User: How does a nanobody grip a run of strand and loop where acidic and basic side chains alternate with only a few greasy ones? That is the problem on this RES family NAD+ phosphorylase from an unclassified Brevibacterium.

Target: MGRDRVTLQAPSVSLDGFLSKYVRKGTRWHRAHRRTLGAWFYASGMEGRFDLPAPDGTCYVANTAEVAARELIGPDFIEQGIVSDSFLDDRVVSQIILPTEANCAKTTDKDAFKFRLSNEISSTADYELTQGWAKSFRAAGFTGIWYQPRYSPDKGRALALFGPGGVMDVECLDRRELREVVAEMIKLDVVSTSLASAYEILDEPLE

Starting nanobody: EVQLVESGGGVVQPGGSLRLSCVASRITVSTYSMAWYRQTPGNQRDWLATILSSGRTSYADSVKGRFTVSRDNAKNTVYLQMNSLRPEDTALYYCRDANSIYWGQGTLVTVSS

Predicted structure:
Amino acid sequence: MGRDRVTLQAPSVSLDGFLSKYVRKGTRWHRAHRRTLGAWFYASGMEGRFDLPAPDGTCYVANTAEVAARELIGPDFIEQGIVSDSFLDDRVVSQIILPTEANCAKTTDKDAFKFRLSNEISSTADYELTQGWAKSFRAAGFTGIWYQPRYSPDKGRALALFGPGGVMDVECLDRRELREVVAEMIKLDVVSTSLASAYEILDEPLE
Amino acid sequence: EVQLVESGGGVVQPGGSLRLSCVASRITVSTYSMAWYRQTPGNQRDWLATILSSGRTSYADSVKGRFTVSRDNAKNTVYLQMNSLRPEDTALYYCRDANSIYWGQGTLVTVSS
């Protein structure tokens, strides 16, 4: 086997008894989304790391506005050092109140190793693999996944929450322009580019 | 269009108190999440507090215990009670629907001896 391949495999053991993280209803979380759309969407497009197929879906939230922003701009910024001006202008970050409690699979627990889970679940681009893990966590009775987001390695935390596909109403404490959040983290040259348009639909609500 | 008018700003000594008011037109404040913010020159606006349509409140750590958000549905008004004021609380204060990104004129609070 080569040193350059992903070592994580599809789930091969029962995930019953996998480590859990309970997340209370009413806790504060953040989601980046298009300004014209609602703040809560269970995605079924299979383009997200832990998307579930229709009629189910997955909603992604982050512990801070900065983490939510990093997950959104990360591909373009890491690859090219730029972020599209129109991409920033079209998007907001909402601080929301978690609408339901969640019993999440805690993928950041050291004992996840005994289930043959590595941190590759949070970093691999093999989304068929990570979506297979999401399906297995749901089958084991978890209502979401507690994970280390790809672009926030320190204290960043994210939830991938399972539910029926589509839009759900959520209460919002605050809403900030994405440009404002990004400007607090980094100084970067923001330019118009067609390259950023390939990522516009990731983690956004659909009508 | 929705109009929100902030008032109650002024000059106060450190340790003093002020109550800010936010009077709404064209919306019923009890059906929205209403939020307070402040801004100092050269800085982005900071979120301070939100009162949800349910009446539940949430606060930024910097003001928790000193500031209280409330509403009077009969007057269609949201309040920010500010106690134990510090020179660092000197700012232009705004109210807004928490889901909006558009700003009004604000009301100036100056805390100085």

Model: It has to accommodate both charges and the exposed backbone. Numbering each chain sequentially, the site centers on target residues Asp169 to Glu177, with Arg28 alongside. The nanobody meets it through CDR2, CDR3 and the framework. All structures and outcomes here are model predictions, so experiments could disagree.

User: The first round puts S53R into the nanobody's CDR2. What happens?

Model: The predicted effect is positive. Ser53 only grazes target Glu171, whereas arginine forms salt bridges with Asp169 and Glu171, plus a backbone hydrogen bond to Glu171. A long cation appears to suit this acidic loop, even though binder Lys64 now sits near the like-charged target Arg28. This becomes the parent, the design that further mutations build on.

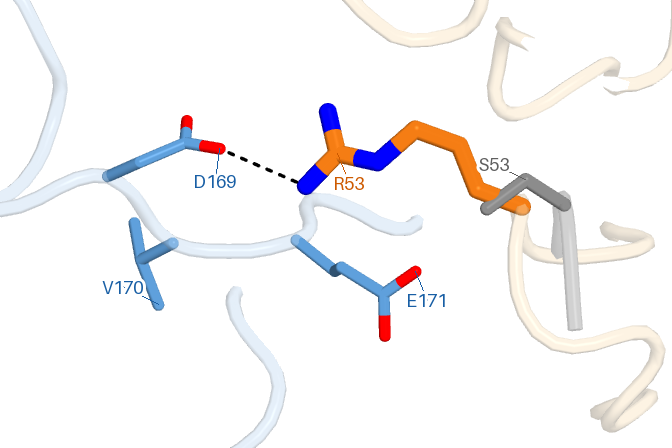
S53R beside target Asp169, Val170 and Glu171, with the old side chain gray, the new one orange and target residues blue. The close-ups each come from a single predicted structure, whose polar contacts are dashed; the text counts only contacts that most of the models share.

User: What about S100Y in CDR3?

Model: It is predicted to be neutral, so the parent stays. Ser100 hardly reaches target Arg175, and tyrosine finds no steady partner, although binder Ile101 gains contact with target Arg176.

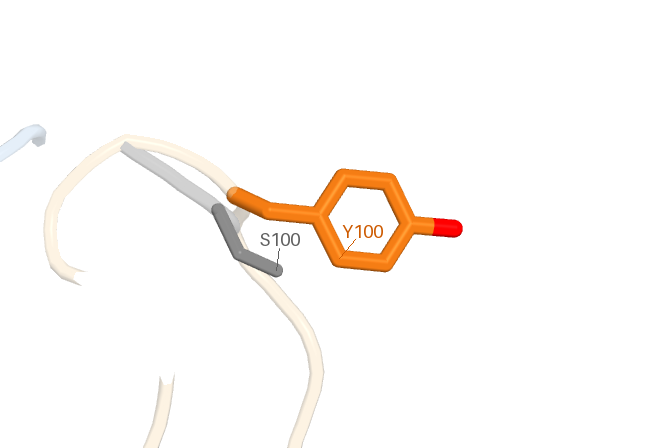
S100Y, with no target residue close enough to draw.

User: And R53N?

Model: That underperforms badly in silico, and no reliable pose emerges. Asparagine is shorter and uncharged, so it presumably cannot replace the salt bridges to the target's acidic loop.

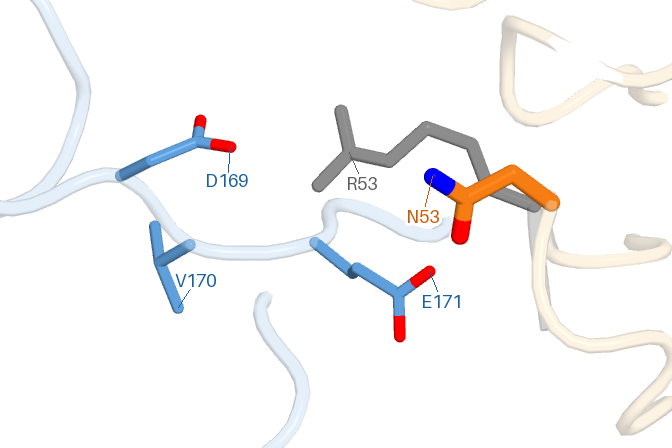
R53N overlaid on the parent's pose, near target Asp169, Val170 and Glu171.

User: How does S100R fare?

Model: It is a better predicted binder and becomes the parent. The contacts don't explain why: Arg100 has no steady target partner, and the contact Ile101 gains with target Arg176 also appears with the neutral S100Y.

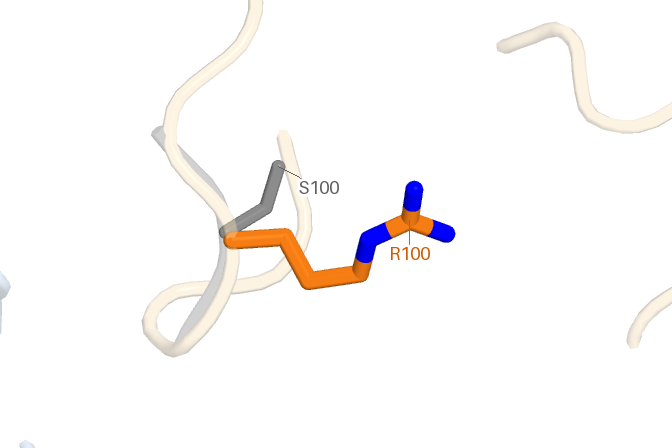
S100R, with no target residue within drawing range.

User: What does S58T do in CDR2?

Model: It is predicted to be deleterious and is dropped. Ser58 hydrogen-bonds to target Arg28 and rests against Leu173, while threonine keeps only the Leu173 contact. Its extra methyl may turn the hydroxyl away from Arg28.

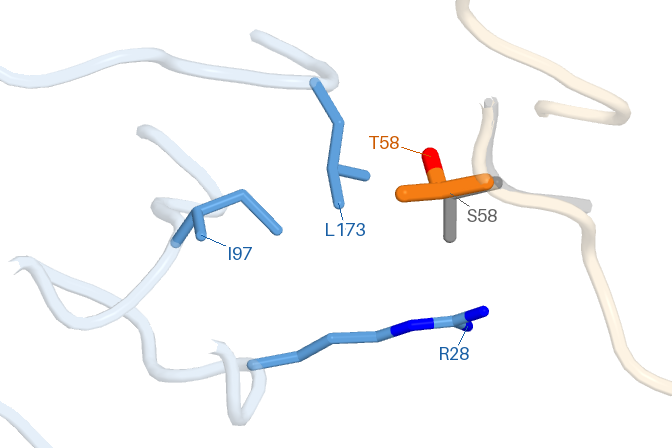
S58T among target Arg28, Ile97 and Leu173.

User: Suppose L52H and R53N go in together?

Model: The predicted effect is strongly negative, with no dependable pose. In the parent, Leu52 lies against target Glu171 and Leu173, and Arg53 pairs with Asp169. R53N is about as damaging alone, so histidine's share is unknown.

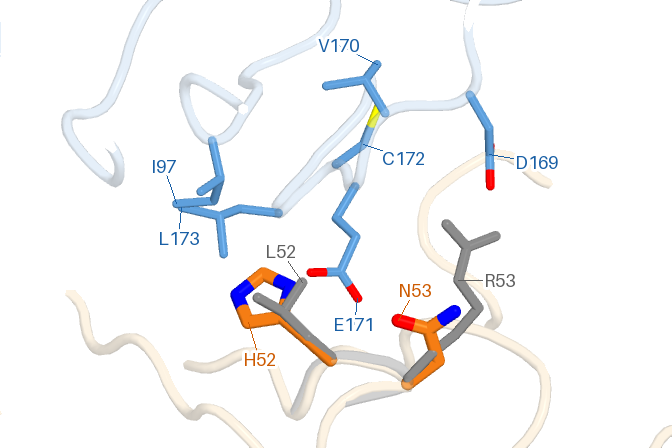
L52H and R53N overlaid on the parent's pose, near target Ile97 and Asp169 through Leu173.

User: And S33H in CDR1 with N99F in CDR3?

Model: The pair makes a much poorer predicted binder, and its placement is uncertain. Ser33 just brushes target Cys172, while Asn99 hydrogen-bonds to Arg175 through both backbone and side chain. Phenylalanine cannot make that side-chain bond, and either ring might crowd the site, but their effects can't be separated.

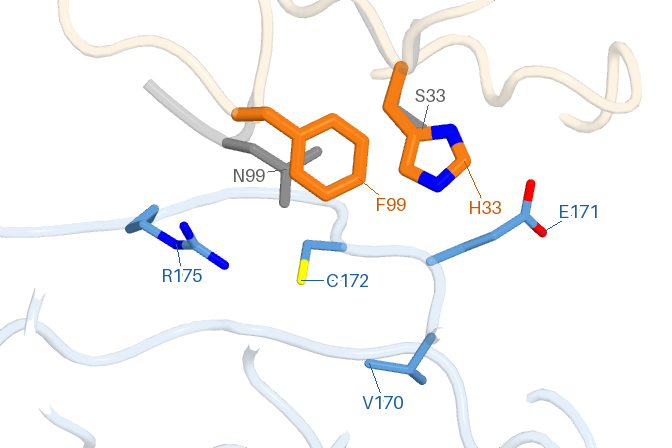
S33H and N99F overlaid on the parent's pose, near target Val170, Glu171, Cys172 and Arg175.

User: What comes of R53Y?

Model: It is predicted to be highly deleterious, leaving no trustworthy pose. Tyrosine offers size and a hydroxyl but no charge, which suggests that the salt bridge to target Asp169 matters more than bulk.

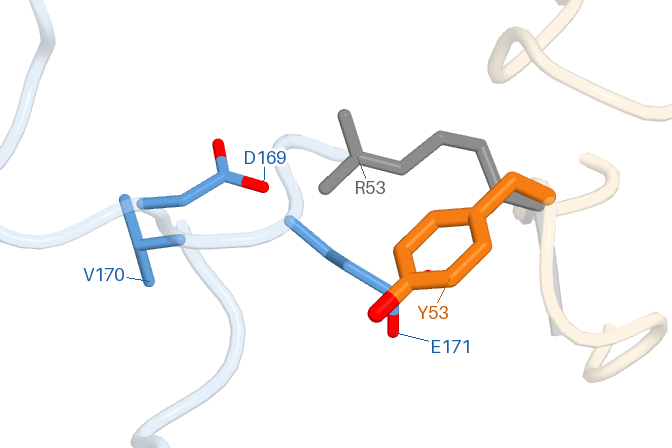
R53Y overlaid on the parent's pose, near target Asp169, Val170 and Glu171.

User: How about I101V in CDR3?

Model: It underperforms by a wide margin in silico. Valine still touches target Arg175, Arg176 and Glu177, just as isoleucine does, so the contacts don't account for the drop. With one carbon fewer, it may fit less snugly.

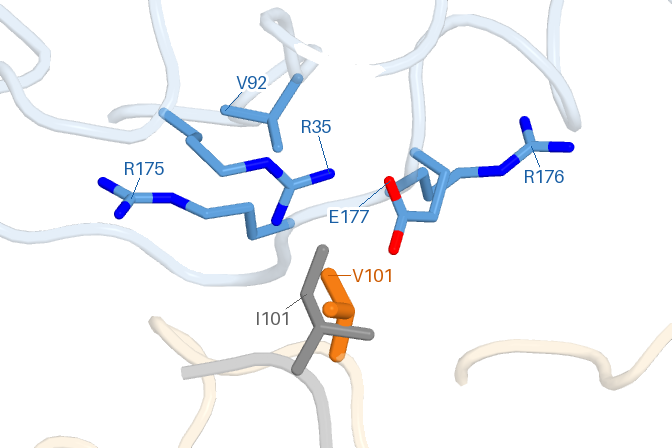
I101V among target Arg35, Val92, Arg175, Arg176 and Glu177.

User: And A98E, in the same loop?

Model: Its predicted effect is sharply negative, and the complex no longer settles into a clear pose. Ala98 makes a backbone-to-backbone hydrogen bond with target Arg175. At such close range, glutamate may lack room or be repelled by target Asp174.

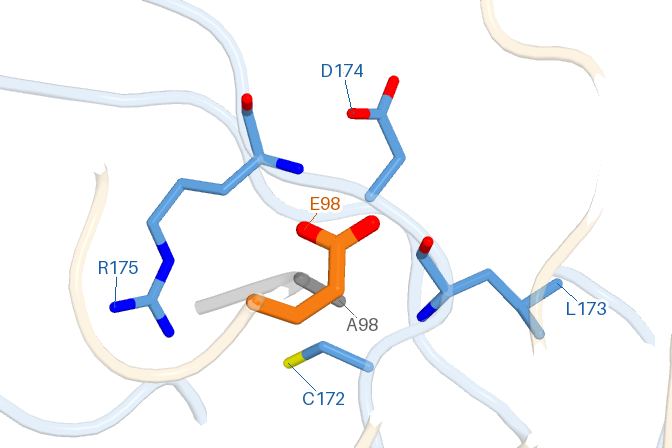
A98E overlaid on the parent's pose, near target Cys172 through Arg175.

User: What if R53N is combined with R96Y in CDR3?

Model: That is a far poorer predicted binder, without a credible pose. It removes Arg53, which pairs with target Asp169, and Arg96, which pairs with Asp174 and hydrogen-bonds to the Arg175 backbone. R53N alone could explain the result, so the cost of R96Y remains open.

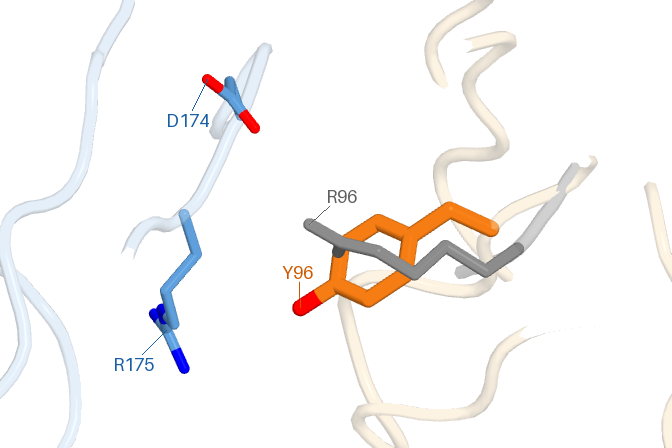
R96Y overlaid on the parent's pose, near target Asp174 and Arg175.

User: What does Y59L do in CDR2?

Model: The mutation is predicted to be neutral and is not kept. Position 59 hydrogen-bonds to target Arg28 through its backbone, which leucine does too, so the ring seems dispensable.

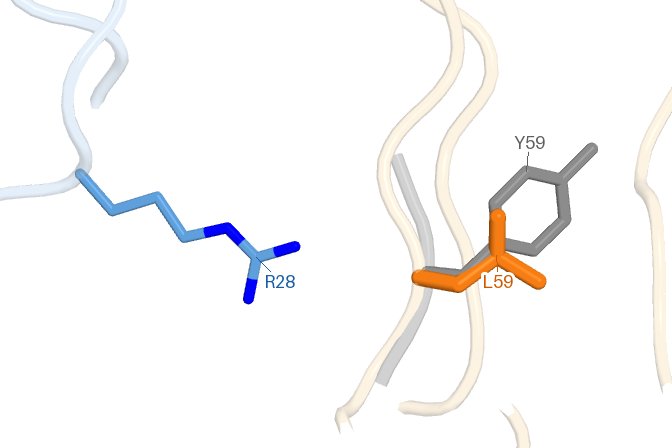
Y59L beside target Arg28.

User: And R56N in CDR2 together with I101V?

Model: This variant underperforms heavily in silico. Arg56 only skims target Gly26 and Ile97, and asparagine makes no lasting contact. Val101 keeps target Arg175 and Glu177 but loses Arg176. Since I101V is very costly by itself, little can be inferred about R56N.

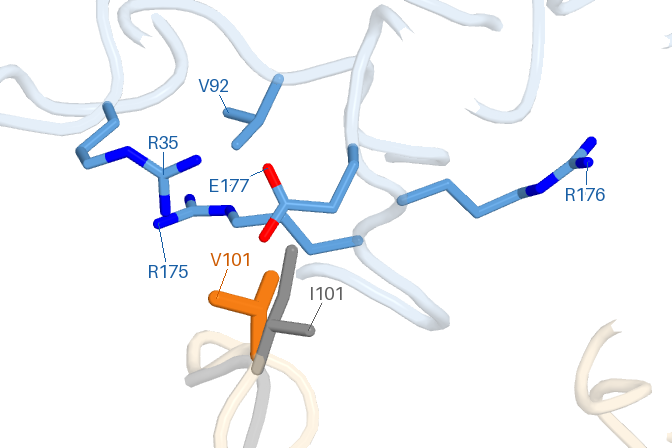
I101V with target Arg35, Val92, Arg175, Arg176 and Glu177.

User: How does N99H turn out?

Model: The predicted effect is negative, so the parent stands. Histidine keeps the backbone hydrogen bond to target Arg175, adds contacts with Glu171 and Cys172, and hydrogen-bonds to the Cys172 backbone. However, it loses asparagine's side-chain bond to Arg175, which may be worth more than those gains.

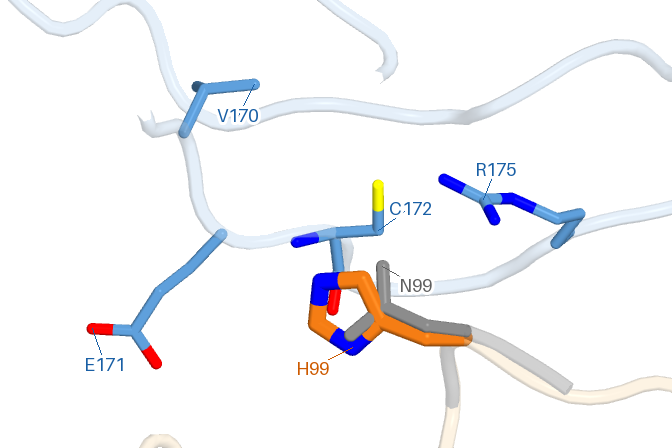
N99H among target Val170, Glu171, Cys172 and Arg175.

User: What about A35D in CDR1?

Model: It is predicted to be severely deleterious, with no well-defined pose. Ala35 lightly touches target Leu173. Aspartate would probably bury a charge between that greasy side chain and the acidic Asp174.

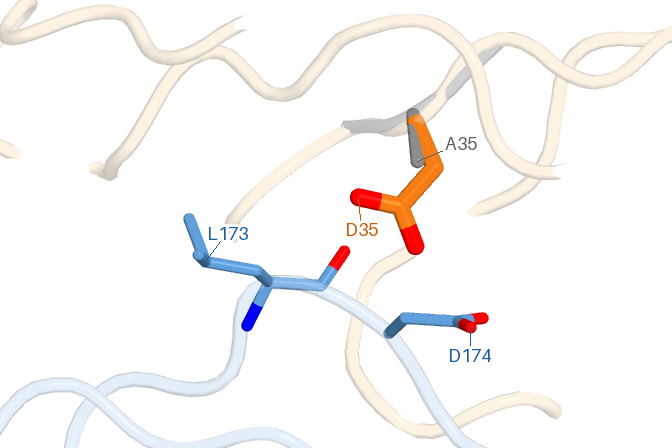
A35D overlaid on the parent's pose, near target Leu173 and Asp174.

User: And S58N with N99E?

Model: The pair outperforms the parent in silico and replaces it. Asn58 preserves serine's hydrogen bond to target Arg28 and its contact with Leu173. Glu99 keeps the backbone bond to Arg175, turns the side-chain bond into a salt bridge, and touches Cys172. Binder Ser54 also gains a hydrogen bond to target Glu171. The new charge pair is a plausible cause, but neither mutation is tested alone.

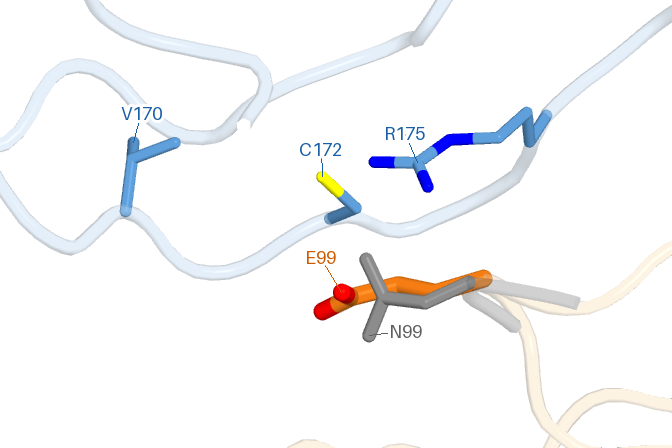
N99E beside target Val170, Cys172 and Arg175.

User: What follows from R53S with E99Y?

Model: The result is a much poorer predicted binder that cannot be placed with confidence. Both mutations remove a salt bridge, Arg53's to target Asp169 and Glu99's to target Arg175, and either loss could contribute.

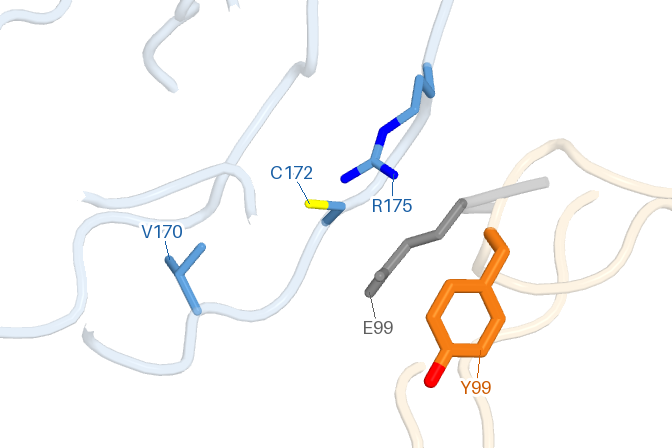
E99Y overlaid on the parent's pose, near target Val170, Cys172 and Arg175.

User: Which design comes out best overall?

Model: The one carrying S53R, S58N, N99E and S100R. It is a far better predicted binder than the starting nanobody, and its interface is modelled with confidence.

Final nanobody: EVQLVESGGGVVQPGGSLRLSCVASRITVSTYSMAWYRQTPGNQRDWLATILRSGRTNYADSVKGRFTVSRDNAKNTVYLQMNSLRPEDTALYYCRDAERIYWGQGTLVTVSS

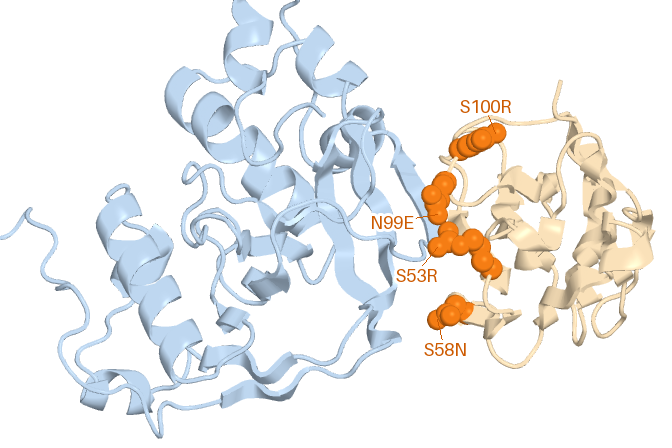
The final complex, with the target pale blue, the binder pale orange and side chains that differ from the start as orange spheres.

User: So what does this target want from a binder?

Model: The predictions favor opposite charges placed along the site: binder Arg53 at target Asp169, Arg96 at Asp174 and Glu99 at Arg175. The evidence is clearest for Arg53. They also favor a hydrogen-bonding side chain at binder position 58 that reaches target Arg28, isoleucine at 101 and, for unclear reasons, arginine at 100.

Binder Trp47, Thr50 and Leu52 surround target Leu173, while Tyr37 and Gln44 hydrogen-bond to target Asp174 and Arg176. These contacts persist from start to finish, though none is tested on its own. Binder position 59 works through its backbone and tolerates leucine.

The predictions disfavor uncharged residues at 53, acids in place of the small Ala35 and Ala98, threonine at 58, valine at 101 and, most clearly for histidine, rings at 99.